The target was an S-protein homolog from rosids, possibly a single domain of it, with the sequence: MAPALILAFALPTLISAEHLFPEFIKWHVYIVNGLSNSQSMFTHCKSKENDMGIHNIPSGSNITWSFRTDFAHSTLFWCYVRKEDHSASASFEAFWYYQPLFDKCNWKNCIWVAKDDGIYLKDLSQGLDVLSYSWYSGM

The starting design was a 69-residue minibinder with the sequence: QLSLNDPEARRLRILARAQMTEAEWQAQDEILASDPSGREAARTVFRVRLDDGSEVDLPVSQIFGVPPD

A model of the two together, with the target as the first chain:
Amino acid sequence: MAPALILAFALPTLISAEHLFPEFIKWHVYIVNGLSNSQSMFTHCKSKENDMGIHNIPSGSNITWSFRTDFAHSTLFWCYVRKEDHSASASFEAFWYYQPLFDKCNWKNCIWVAKDDGIYLKDLSQGLDVLSYSWYSGM
Amino acid sequence: QLSLNDPEARRLRILARAQMTEAEWQAQDEILASDPSGREAARTVFRVRLDDGSEVDLPVSQIFGVPPD
Repeated sequence: MAPALILAFALPTLISAEHLFPEFIKWHVYIVNGLSNSQSMFTHCKSKENDMGIHNIPSGSNITWSFRTDFAHSTLFWCYVRKEDHSASASFEAFWYYQPLFDKCNWKNCIWVAKDDGIYLKDLSQGLDVLSYSWYSGM
Repeated sequence: QLSLNDPEARRLRILARAQMTEAEWQAQDEILASDPSGREAARTVFRVRLDDGSEVDLPVSQIFGVPPD
């Protein structure tokens, strides 16, 4: 009777335990231009400590950087992107302390893909792309 | 002020940044760059339209997740 209940409660704990140390991971973030019509994408990503610089990412290309998170769980990267034709822009977060994000990044590679209809995160654990942020068509 | 990793705090700052024009984004970015302590960003607000149609003023420090000091 009791062994089955003990096993059921232990499973979530084991999964959580192996994910206690995001600080020991060398994380990589990729911003990928998946826009159609061969257009470039203006991109500026930053954290409190690091400015990754302004880039115009060619179609089908990307920018990437690596970092280690801090023990205070305060690492945050935010990005502004804009389609070359100025038809839309988006402001999104490319990394923050959030277990579901870590899992989709497979605890190493957070891959954000700008597509015509939105900003997607690659879910590496499931092999699919998840629409995460919408484009805004101007003010 | 909610902590950086609180889901509601994250939702609010994403909502706020989505309402910024490129010029507003660059102006707020410059405030952050010019004062690393975050105190100027804590005193500067951006008006955000919430889901229910009401409006609130949120500090730039909260919007960009850069607490002062």

The site combined strand residues of the target, including Lys46, Trp78, Glu93 and Tyr133, with loop residues such as Lys48, His73, Ser74 and Trp96. Initially, the binder's first helix formed salt bridges to target Glu93 through Arg10, Arg13 and Arg17, while its second helix reached target Lys46, Tyr80 and Arg82. All structures and outcomes described here were computed, and remain plausible predictions untested by experiment. Each round mutated the best design so far, termed the baseline.

In the first round, L32V gave a binder predicted to hold the target more loosely. Leu32, in the second helix, had only grazed target Trp78, and the shorter valine made no steady contact. Binder Arg13 and Arg17 also stopped packing against target Glu93, suggesting that a peripheral change could unsettle the first helix.

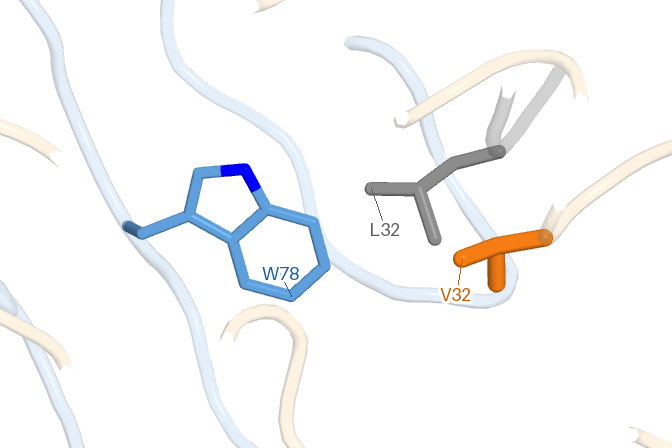
L32V beside target Trp78, with the old side chain in gray, the new one in orange and the target in blue. Here and below, any dashes link polar atoms that lie close in one sampled model; the text goes by what most predictions agree on, which may be fewer bonds.

The E24D variant was expected to bind far less tightly than the baseline. Binder Glu24 had no steady target contact, yet the variant could not be placed reliably. The contacts did not explain this, although aspartate's poorer helix propensity may have weakened the second helix.

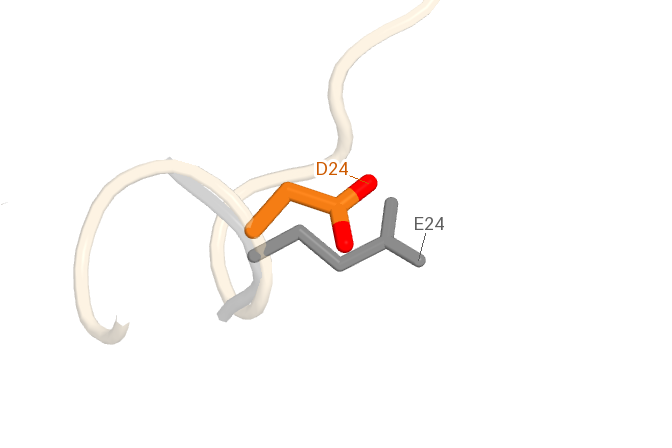
E24D overlaid on the baseline pose, with no target residue close enough to draw.

Under Q28K/S34R/P68A, interaction with the target was predicted to be strongly disfavoured. Neither Gln28 in the binder's second helix nor its loop residues Ser34 and Pro68 had consistently touched the target. No lost contact therefore accounted for the variant's uncertain placement, and no mutation could be singled out.

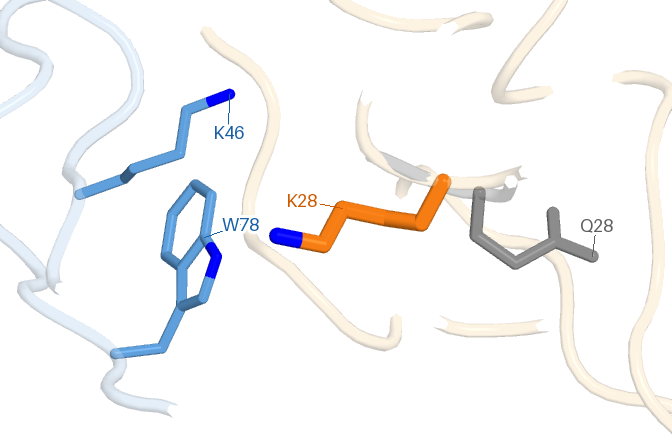
Q28K overlaid on the baseline pose near target Lys46 and Trp78.

I read the prediction for Q26E/F64G/P68A as a loss for binding. Of these binder residues, only Phe64, in the fourth helix, had engaged the target, resting against its Trp78. Glycine removes that side chain and loosens helices, a possible reason why no dependable pose emerged, though its effect was not isolated.

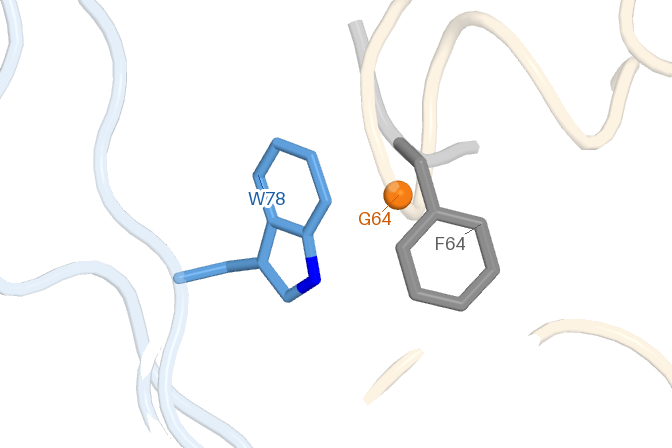
F64G overlaid on the baseline pose beside target Trp78.

As for L4F, the modelled binder held the target much more loosely. Its loop residue Leu4 had packed against target Ser74, whereas the variant had no well-defined position. A larger, rigid ring may have fitted poorly against this target loop.

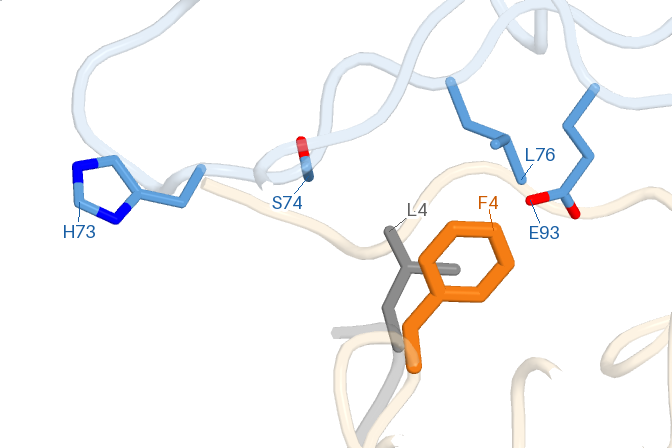
L4F overlaid on the baseline pose among target His73, Ser74, Leu76 and Glu93.

The Q19M/E22K/V66A variant was expected to bind much less tightly than the baseline. Binder Gln19 had no steady partner, but Glu22 had hydrogen-bonded to target Tyr80 and paired with Arg82, and binder Val66 had lain against target Lys48 and Trp78. Charge reversal beside an arginine and reduced loop packing could each have contributed to the unresolved pose.

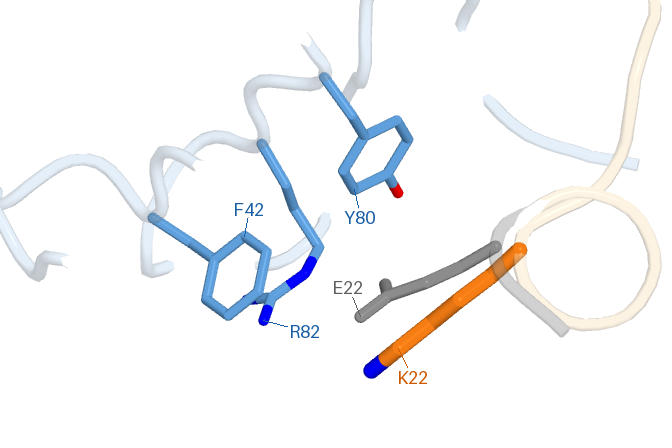
E22K overlaid on the baseline pose near target Phe42, Tyr80 and Arg82.

With R17L, the computed interaction was heavily disfavoured. Binder Arg17 had both packed against target Trp78 and formed a salt bridge with Glu93. Leucine offers hydrocarbon surface without the charge or reach, which probably explained why the variant found no convincing placement.

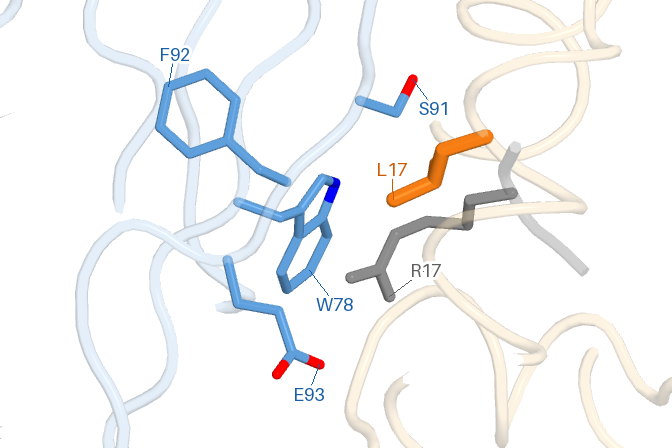
R17L with target Trp78, Ser91, Phe92 and Glu93.

On my reading, A27R/V45F/F64T was a predicted gain for binding, and it became the baseline. Binder positions 27, in the second helix, and 45, in the first strand, made no steady target contact before or after, while Thr64 preserved the packing against target Trp78. The pose shifted: binder Arg13 now met target Leu76, the Gly65 backbone hydrogen-bonded to target Lys48, and Pro67 rested on target Ser74. In exchange, binder Glu22 lost its packing with target Tyr80 and its salt bridge to Arg82, and binder Asp29 its packing with target Lys46. The benefit may have come from this reseating, but could not be assigned to one mutation.

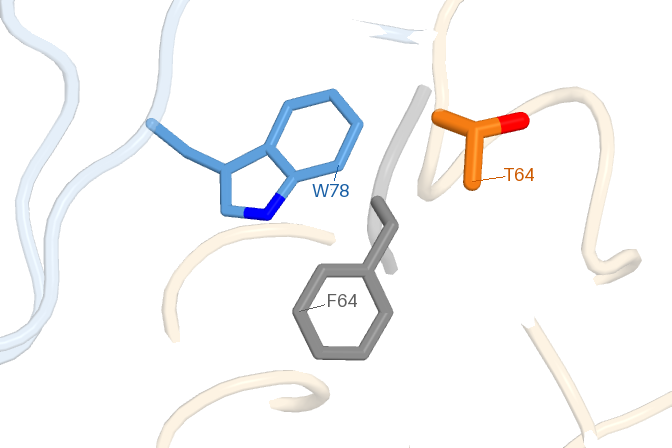
F64T beside target Trp78.

In the case of R13L/R17K, binding was predicted to be far looser. Both binder arginines had formed salt bridges with target Glu93, and without them the pose was uncertain. Leucine removes a charge, while lysine keeps one but lacks arginine's broad hydrogen-bonding group, so either could have contributed.

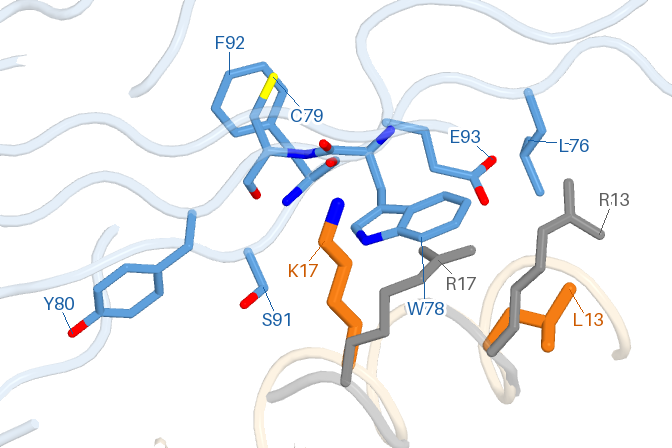
R13L/R17K overlaid on the baseline pose near target residues including Leu76, Trp78 and Glu93.

The L4V/R10K/P67A variant was expected to bind far more weakly than the baseline. Binder Leu4 and Pro67 had both contacted target Ser74, while Arg10 had linked target Glu93, Trp96 and Tyr133. No reliable complex emerged, perhaps because the smaller replacements could not span the same contacts.

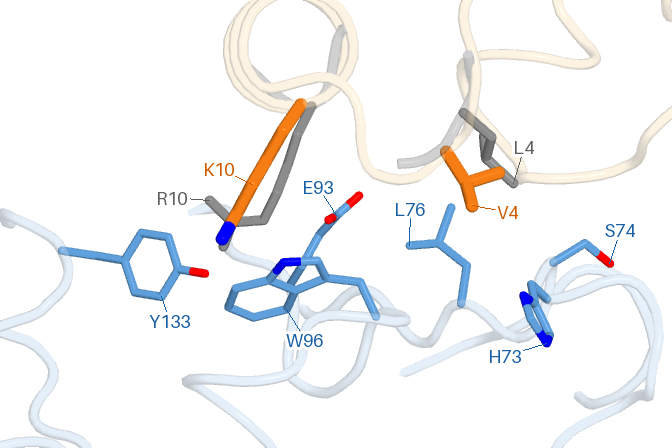
L4V/R10K overlaid on the baseline pose near target residues including Ser74, Glu93, Trp96 and Tyr133.

Under E30R, interaction was predicted to be favoured, and the mutation was carried forward. Neither glutamate nor arginine at this position in the binder's second helix touched the target steadily. The contacts thus offered no explanation, although altered charge balance along the helix was one possibility.

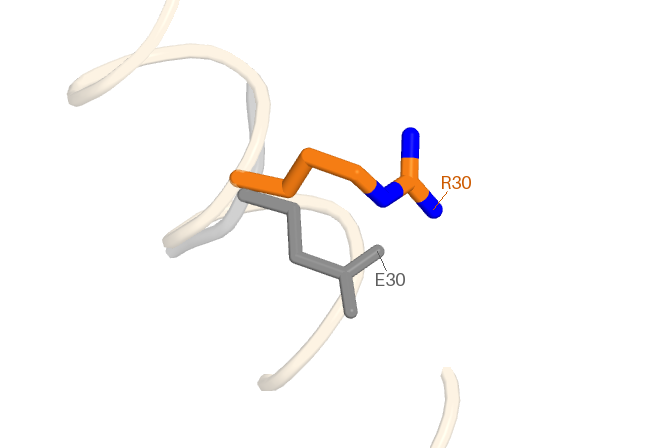
E30R, with no target residue close enough to draw.

I took R13A/I14V to be a large predicted loss for binding. In the first helix, Arg13 had packed against target Leu76 and paired with Glu93, which binder Ile14 also touched. The variant lacked a trustworthy pose, plausibly because the mutations together removed both charge and packing surface.

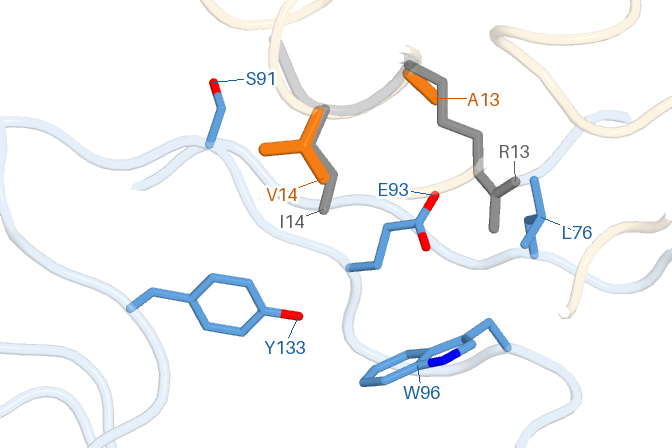
R13A/I14V overlaid on the baseline pose near target residues including Leu76 and Glu93.

As for I14T/A18S/L32Y, the modelled binder held the target far more loosely. Ile14 had contacted target Glu93, Ala18 had brushed target Ser91, and Leu32 by now lay against target Lys48. Greater polarity in the first helix or added bulk in the second might have left the placement unresolved.

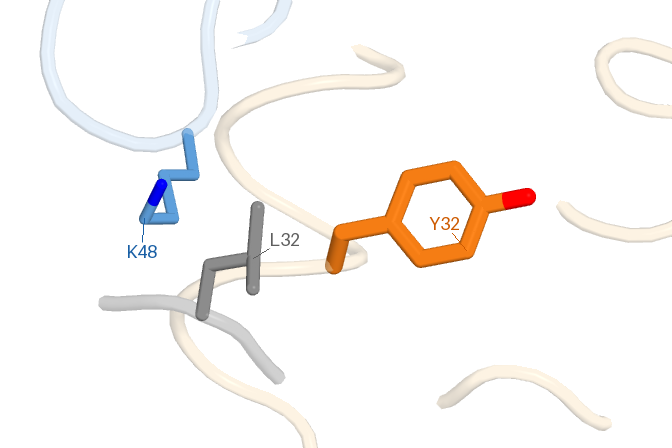
L32Y overlaid on the baseline pose beside target Lys48.

The R10A variant was expected to bind much less tightly than the baseline. Alanine could not reproduce the arginine's salt bridge to target Glu93, packing against Trp96 or hydrogen bond to Tyr133, and the binder had no clear position. Made alone, this mutation pointed to binder Arg10 as an anchor.

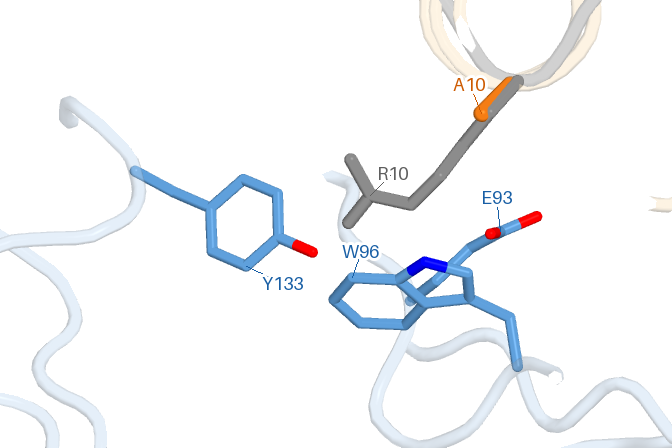
R10A overlaid on the baseline pose with target Glu93, Trp96 and Tyr133.

With R17I/Q28L, the computed interaction was strongly disfavoured. Binder Gln28 had only skimmed target Trp78, whereas Arg17 had engaged both that ring and target Glu93. The uncertain pose echoed R17L, making loss of the arginine the likelier cause without excluding an effect of Q28L.

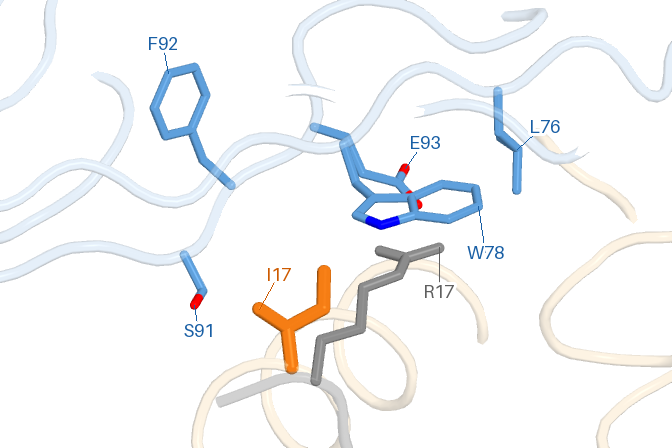
R17I overlaid on the baseline pose near target residues including Trp78 and Glu93.

I read Q26E/P36E as a large predicted gain for binding, and it became the baseline. Neither binder position, in the second helix and a loop respectively, contacted the target steadily before or after, and the hydrogen bond from binder Gly65 to target Lys48 was lost. The contacts did not explain the gain, though longer-range attraction to target lysines or a relaxed loop was conceivable. Q26E had also appeared in an unfavourable combination, and neither mutation was tested alone.

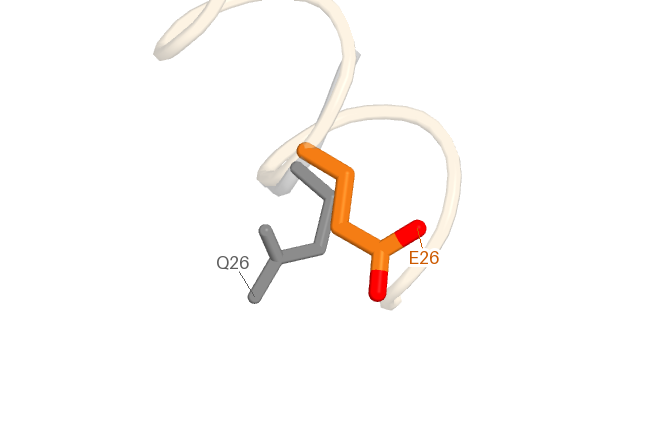
Q26E, with no target residue close enough to draw.

In the case of N5W/G65Y, predicted binding was much looser. Binder Asn5 had hydrogen-bonded to the backbone of target His73 and packed against Tyr97, while the backbone of binder Gly65 bonded to target Ser74. Bulky aromatics may have disrupted these close loop contacts, leaving no dependable pose.

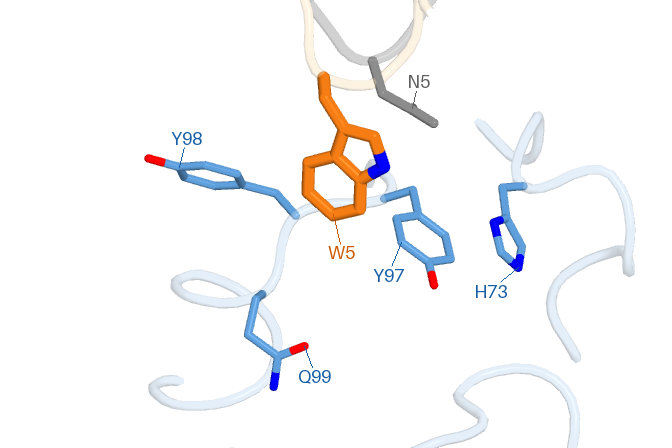
N5W overlaid on the baseline pose near target His73, Tyr97, Tyr98 and Gln99.

The A18E/D29W variant was expected to bind far less tightly than the baseline. Binder Ala18 had lightly touched target Ser91, and Asp29 had formed a salt bridge with target Lys46. Crowding at the former position or loss of the charge pair could have explained why the variant was not placed with confidence.

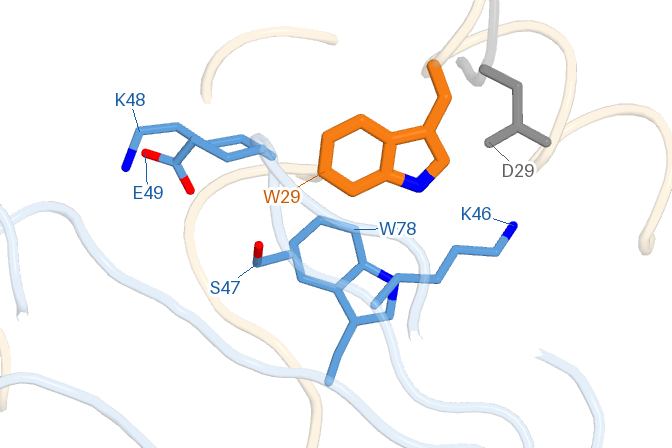
D29W overlaid on the baseline pose near target residues including Lys46, Lys48 and Trp78.

The best design, predicted to bind far better than the start, carried Q26E/A27R/E30R/P36E/V45F/F64T and had a confidently modelled interface. Its sequence was: QLSLNDPEARRLRILARAQMTEAEWERQDRILASDESGREAARTFFRVRLDDGSEVDLPVSQITGVPPD

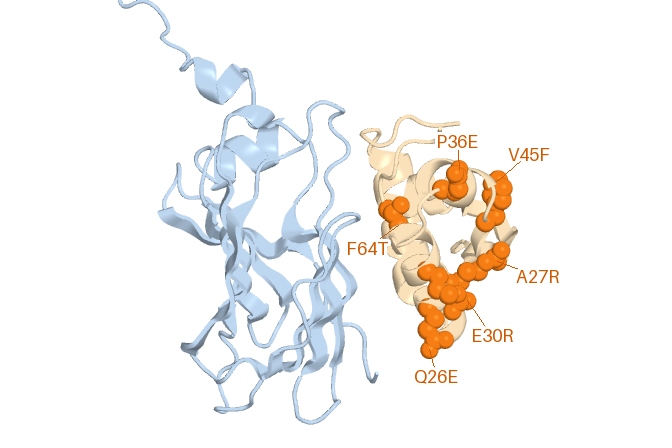
The final complex, with the target in pale blue, the binder in pale orange and side chains differing from the start as orange spheres.

Overall, the predictions favoured a binder that surrounded target Glu93 with arginines at positions 10, 13 and 17, their long side chains also packing against target Trp96, Leu76 and Trp78, respectively. Single mutations supported this for Arg10 and Arg17, whereas Arg13 was changed only in combination. Around them, the preferred design placed Ile14 against target Glu93, Trp25 and Thr64 against target Trp78, acidic Asp29 beside target Lys46, and aliphatic Leu32 and Val66 against target Lys48. Binder Leu4, polar Asn5 and small Gly65 fitted the target's His73–Ser74 loop.

The predictions argued against replacing the arginines, shortening Leu32 or Glu24, or putting aromatic bulk into the binder's contacting loops, most clearly at position 4. Apart from Thr64, the retained mutations made no steady target contact, so the favoured course was to preserve the charged centre while varying its surroundings, although many changes there were also predicted to be costly.